# Designing a minibinder for a putative acetyltransferase

The target is a putative acetyltransferase protein.

Target sequence: MTWTIRPPRAEDQEALADIYLSVRRETFVWVDPGKFHREDFAAHTNGETIFVCEHADGRLAGFLSLWPEDDFIHMLYISSEFQGVGAGTALLRSLPQWPQHKYRLKCLVNNRRAKAFYLSHGFQVTGNGASPEGDYEELSFFPV

Starting binder sequence: QKFIEVNYYDLLVDLFNTYNGNLDKLSDEDKEYLEELFRLAKKVLFSIHDESEKQKKFYIFYEELQEIIAKIQ

Backbone model:
Amino acid sequence: MTWTIRPPRAEDQEALADIYLSVRRETFVWVDPGKFHREDFAAHTNGETIFVCEHADGRLAGFLSLWPEDDFIHMLYISSEFQGVGAGTALLRSLPQWPQHKYRLKCLVNNRRAKAFYLSHGFQVTGNGASPEGDYEELSFFPV
Amino acid sequence: QKFIEVNYYDLLVDLFNTYNGNLDKLSDEDKEYLEELFRLAKKVLFSIHDESEKQKKFYIFYEELQEIIAKIQ
């Protein structure tokens, strides 16, 4: 399957907000779903670099948000329709200078699927902490 | 855990929602400073693991953001 990875366009904003809203409601089941709003996508990604994953039929499969000043992957979100078919890998491999550049992220300890994904791509546990959403680990990718 | 459970990111979201669409009410200098403070506050949240240090540094930037945003109102 061939994915198109590109910057966001103005016409993507509704679809990206929908992906962000639906995936958060499906993932954070201990949080009141009424606390997640469509406006959250723009607010949460303000000032970040976004990569969009587009399916061959034009539907958006997901996105990655990057804080490049700190090599920090803030978000990697794949809609449930497109999970497990390589969209996350395509986004990750599209990061600037991958795999010759360092990247890091915070992954909730209870998100075992996400952790397994990052470990399979060469990320290593480099730290841990606590947050209102739960305990997390810092995962880091070091250049090869 | 202690009494105060603060979601710092929610505080930044609230500020963003207040000023987004109202930037024309700020001077260019204040807009640039607001954007820089917002970036610095997010950097604290992304980079710092220790809760006490995170809270201290975050509120330095958050309080300054509030002062600038008050000029819109």

All structures and binding effects described here are predicted by computation rather than measured in a laboratory.

## The binder's opening loop and outer positions

What does E51->Y, in the binder's third helix, do to binding?

Predicted affinity is lower, so the starting design remains the parent sequence. E51 has no steady contact with the target, yet the tyrosine mutant cannot be placed with confidence. The contacts do not explain the loss.

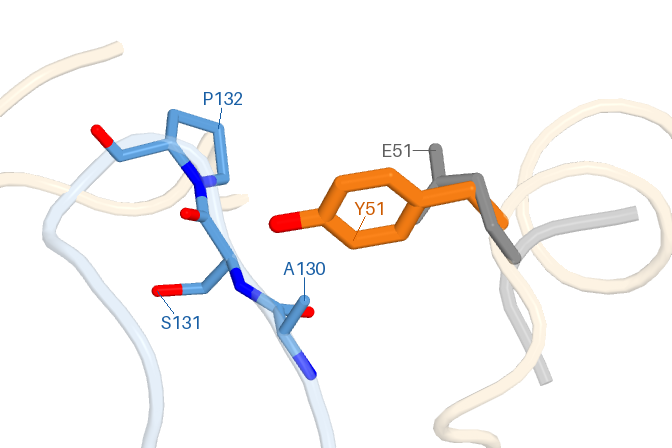
E51->Y, overlaid on the parent's pose near target A130, S131 and P132, with the old side chain gray, the new one orange and target residues blue. In every panel, a dashed line is a polar contact in that particular model; some don't hold up in repeat predictions, and the text doesn't count them.

How does N7->D, in the binder's opening loop, fare?

This mutation is predicted to impair binding and is dropped. N7 rests against target P132 and hydrogen bonds to E133, whereas the mutant has no reliable pose. Aspartate probably suits the site poorly because it replaces a hydrogen-bond donor with a negative charge beside a glutamate.

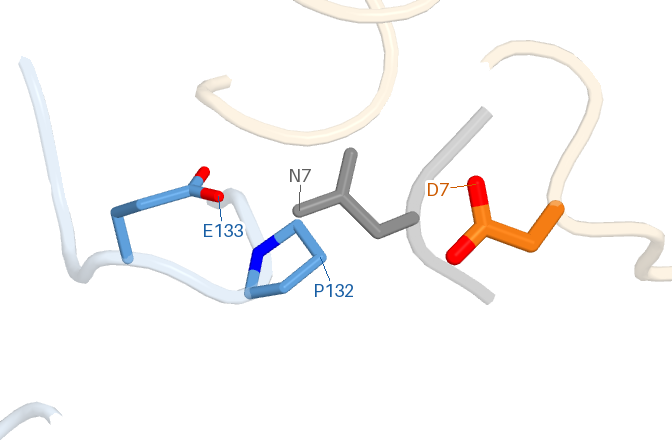
N7->D, overlaid on the parent's pose, with target P132 and E133.

What happens with Y33->R/L65->A, in the second and third helices?

The predicted effect is positive, and this mutant becomes the parent sequence. Neither position touches the target consistently before or after, and binder F16 even loses its packing against target A42. The contacts offer no reason for the gain, and neither mutation can be credited alone.

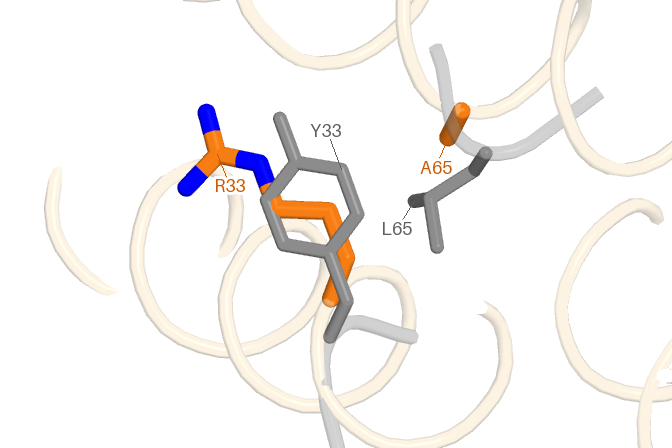
Y33->R/L65->A, with no target residue close enough to show.

Does F16->Y, in the first helix, change anything?

Predicted affinity is essentially unchanged, so F16 stays. Both rings lie against target N46, and tyrosine also forms a hydrogen bond with it. That bond may merely replace one the groups would otherwise make with water.

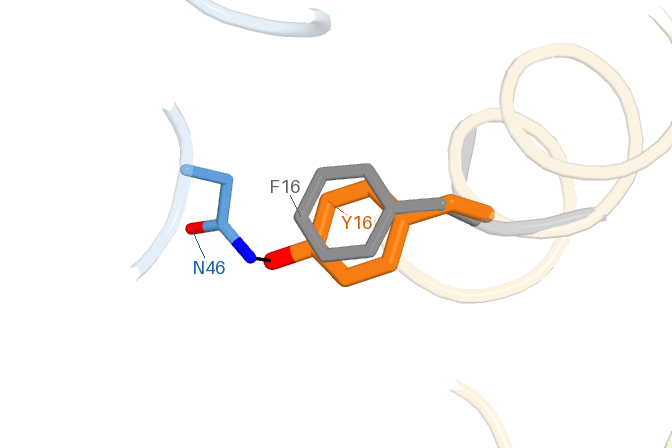
F16->Y beside target N46.

## The second helix and its surroundings

What is the effect of V6->F/F46->M, in the opening loop and second helix?

Predicted affinity is much lower, and the pair is discarded. In the parent sequence, V6 only grazes target P132, while F46 nestles against target W67, F72 and H74 and hydrogen bonds to R104 through its backbone. The mutant yields no dependable pose. Flexible methionine may fit this aromatic patch poorly, but the bulkier residue at position 6 could also be responsible.

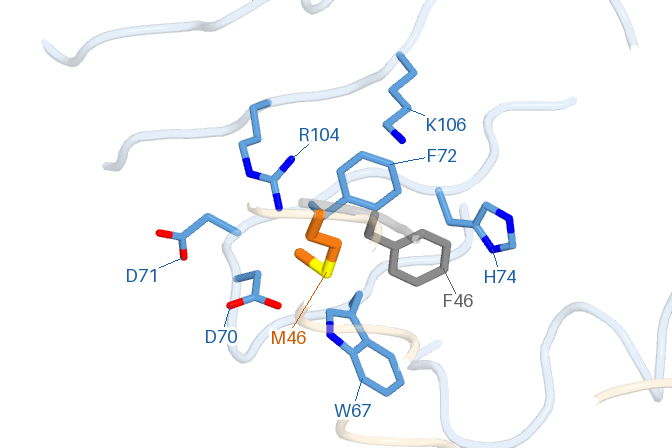
F46->M, overlaid on the parent's pose, with target W67, F72, H74 and R104.

How does binding respond to H49->N, in the loop after the second helix?

The mutation is predicted to improve binding and joins the parent sequence. H49 packs against and hydrogen bonds to target Y136 and E138. Asparagine keeps the Y136 interactions and gives up E138, but hydrogen bonds to target K106 and rests against N128. The binder's I48 backbone also gains a hydrogen bond to K106, and its K54 gains one to Y136. The smaller amide may let the loop settle closer to these target strands.

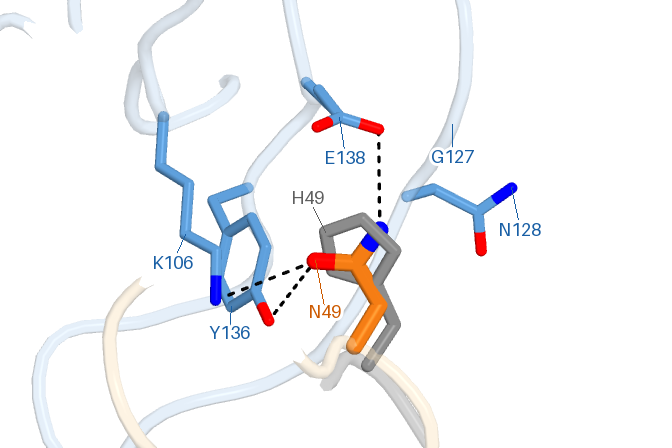
H49->N among target K106, N128, Y136 and E138.

What follows from K42->T, in the second helix?

The predicted effect is strongly negative, so lysine is retained. K42 lies along target W67, hydrogen bonds to the backbone of H44 and N46, and forms a salt bridge with E48. With threonine, the binder's placement becomes uncertain. A short, neutral side chain presumably cannot reach these partners or complement the charge.

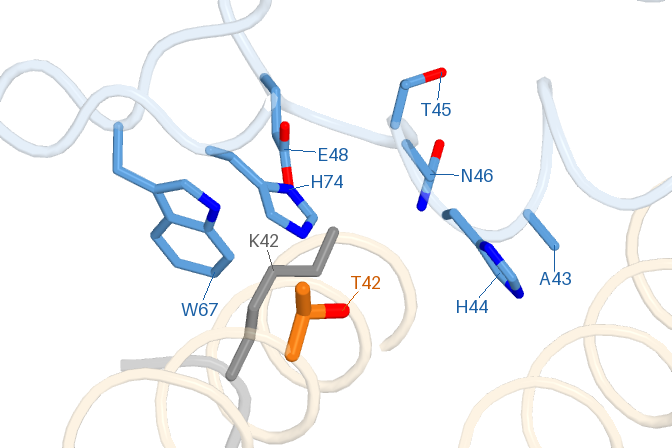
K42->T with target H44, N46, E48 and W67.

Does D14->E, in the first helix, matter?

The predicted effect is about neutral, and the parent sequence stands. Neither residue makes a lasting contact with the target, and the mutation preserves the charge while adding only a methylene group.

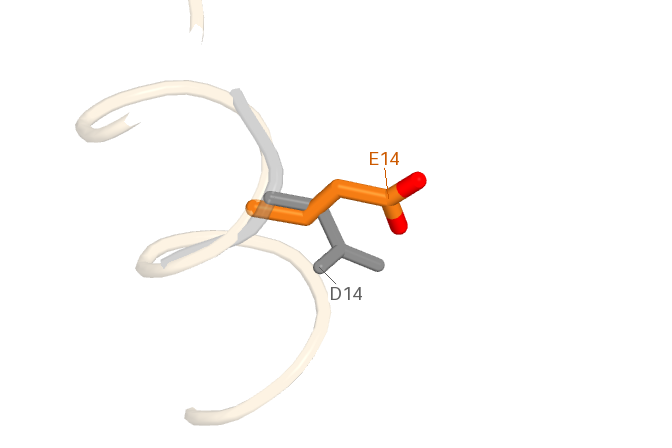
D14->E, with no target residue near enough to draw.

What about K42->Y?

Tyrosine is predicted to impair binding severely and is rejected. The lysine's network with target H44, N46, E48 and W67 gives way to an unreliable pose. Tyrosine is longer than threonine, but it is rigid and uncharged. Together, these mutants suggest that the site needs a positive group on a slender, flexible arm.

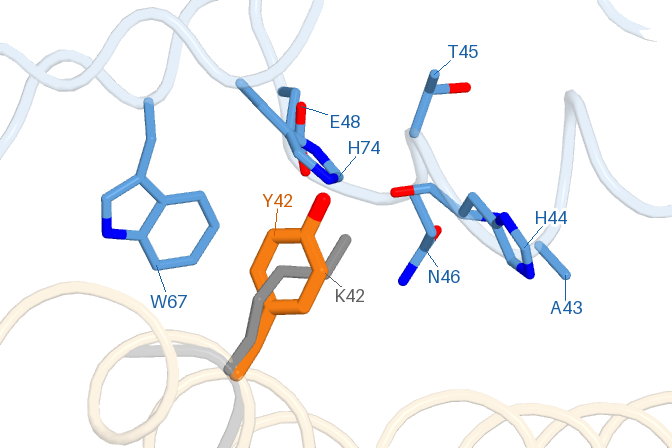
K42->Y, overlaid on the parent's pose, with target H44, N46, E48 and W67.

How does S47->P, at the end of the second helix, turn out?

Predicted affinity is far lower, so serine stays. S47 only brushes target R104, yet the proline mutant has no convincing pose. Proline lacks a backbone NH and restricts the chain, so it may distort the helix right beside binder F46.

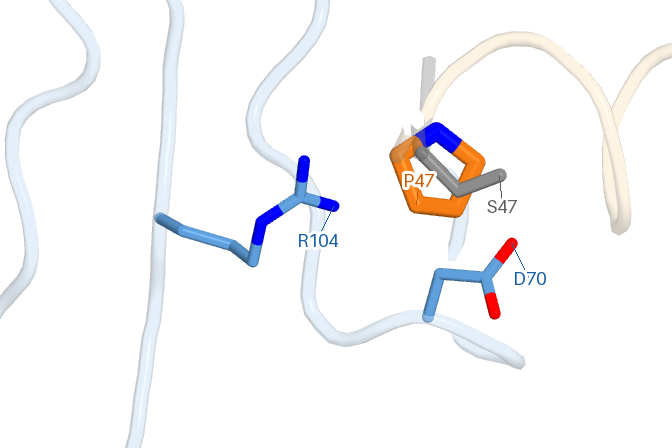
S47->P, overlaid on the parent's pose, with target D70 and R104.

What does F46->L do?

The predicted effect is sharply negative, and F46 is kept. Leucine still touches target W67, F72 and H74 and retains the backbone hydrogen bond to R104. It even adds one to K106, while binder S47 gains hydrogen bonds to target D70 and R104. The contacts alone therefore do not account for the loss. A plausible inference is that a flat ring fills this aromatic patch better than an aliphatic side chain, which also fits the methionine mutant.

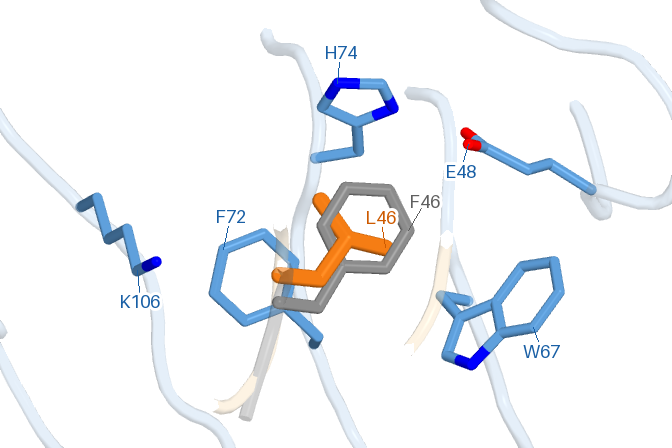
F46->L with target W67, F72, H74 and K106.

And how does S47->T fare?

Predicted affinity is higher, and T47 enters the parent sequence. Where serine scarcely reaches target R104, threonine packs against target D70, and binder F16 regains its contact with target A42. The extra methyl group may fill a small gap while leaving intact the backbone NH that proline removes.

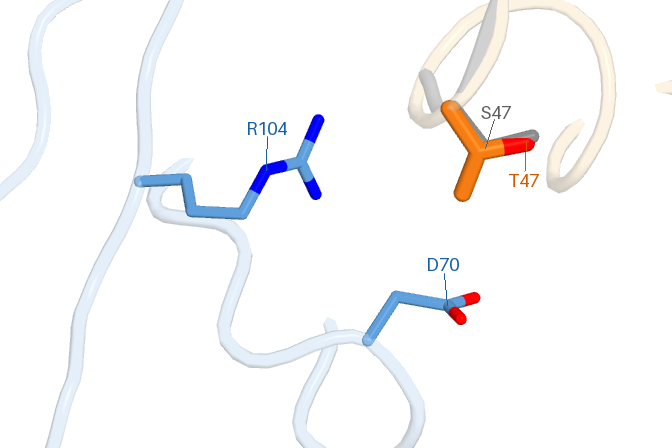
S47->T beside target D70 and R104.

## Contacts with the target's loops and strands

What results from N7->D/Y8->V, where the opening loop meets the first helix?

The pair is predicted to impair binding greatly and is not carried forward. N7 packs against target P132, whereas D7 sits near the like charge of E133. Binder I4 also loses its hold on target A130, S131 and P132. Position 8 has no steady contact in either form. Repulsion would agree with the result for N7->D alone, although valine may contribute.

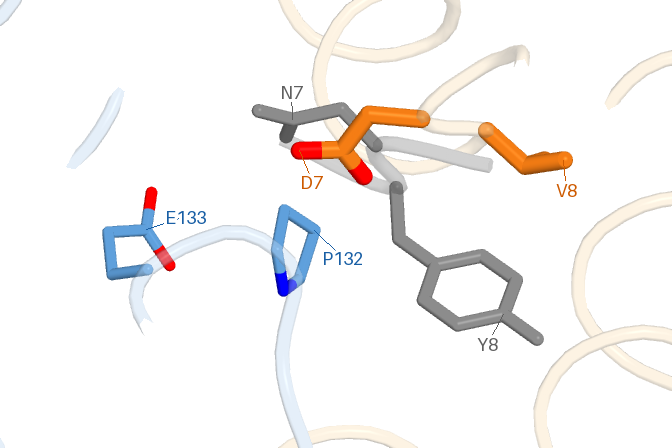
N7->D/Y8->V near target P132 and E133.

What is the consequence of L45->S, in the second helix?

Predicted affinity is much lower, so leucine remains. Both residues hydrogen bond to target K106 through their backbone. In the mutant, binder N17 gains packing against target A43 and the N49 backbone bonds to target Y136, but binder I4 loses contact with target A130, S131 and P132. Leucine may support the binder's own fold, with a small polar replacement disturbing the opening loop indirectly.

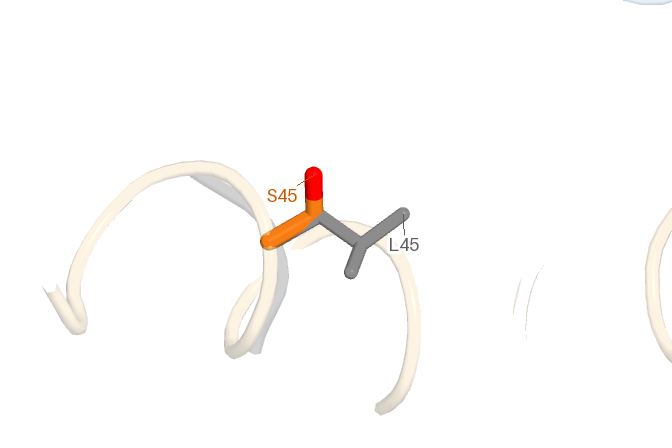
L45->S, with no target residue close enough to display.

How do the neighboring mutations L45->F/F46->L behave together?

Their predicted effect is strongly negative, and both are dropped. The parent sequence uses these positions for backbone bonds to target K106 and R104 and for packing on W67, F72 and H74, but the mutant cannot be positioned reliably. F46->L is already very unfavorable alone, and a ring next door does not rescue it. The separate effect of L45->F is unknown.

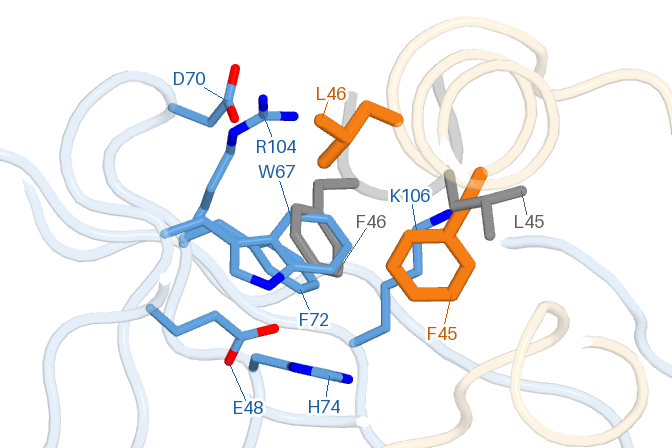
L45->F/F46->L, overlaid on the parent's pose, with target W67, F72, H74, R104 and K106.

What does Y9->W/R39->Q, in the first and second helices, bring?

The pair is predicted to improve binding and is adopted. W9 keeps the tyrosine's packing against target H44 and H74 but loses its hydrogen bond to H74. Q39 stays against target W67 and trades the arginine's salt bridge with E69 for hydrogen bonds to N46, including its backbone. Binder K43 also gains packing against W67. A broader ring or a well-placed amide could explain the gain, but neither mutation is tested alone.

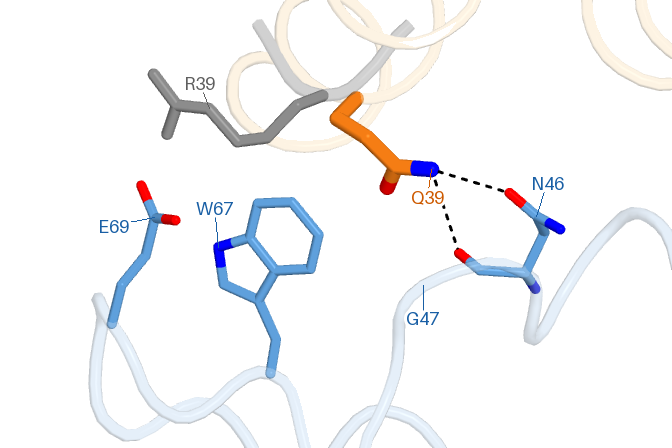
R39->Q with target N46, G47, W67 and E69.

## The interface as a whole

The best design carries Y9->W/Y33->R/R39->Q/S47->T/H49->N/L65->A. Its predicted affinity is far higher than that of the starting design, and its interface is modelled with confidence.

Its sequence is: QKFIEVNYWDLLVDLFNTYNGNLDKLSDEDKERLEELFQLAKKVLFTINDESEKQKKFYIFYEEAQEIIAKIQ

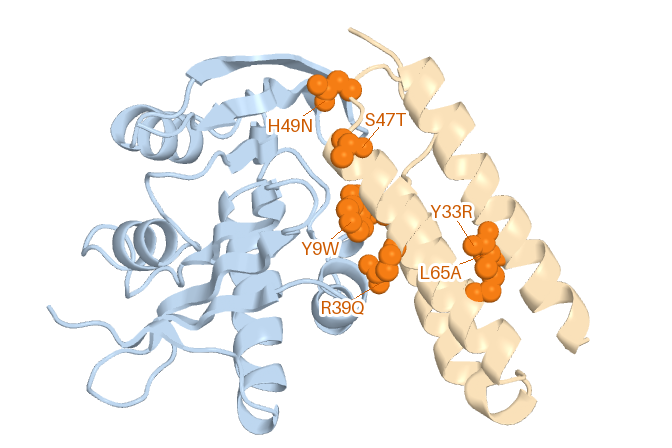
The whole final complex, with the target pale blue, the binder pale orange and side chains that differ from the start as orange spheres.

The predictions favor an interface centered on the binder's second helix. Position 42 calls for lysine, reaching target E48 and the backbone of H44 and N46, and position 46 for phenylalanine against target W67, F72 and H74. Leucine is preferred at 45, threonine at 47 beside target D70, and a small amide at 49 near target K106 and Y136.

Around this center, the best design places binder I4 and a neutral N7 against the target loop containing P132, and an aromatic ring at 16 against target N46. Tryptophan at 9 with glutamine at 39 is favored as a pair, as is arginine at 33 with alanine at 65.

The predictions argue against a negative charge at 7, threonine or tyrosine at 42, serine at 45, an aliphatic residue at 46, proline at 47 and tyrosine at 51. Extra hydrogen bonds do not by themselves raise predicted affinity, and side chains with no steady target contact can still matter.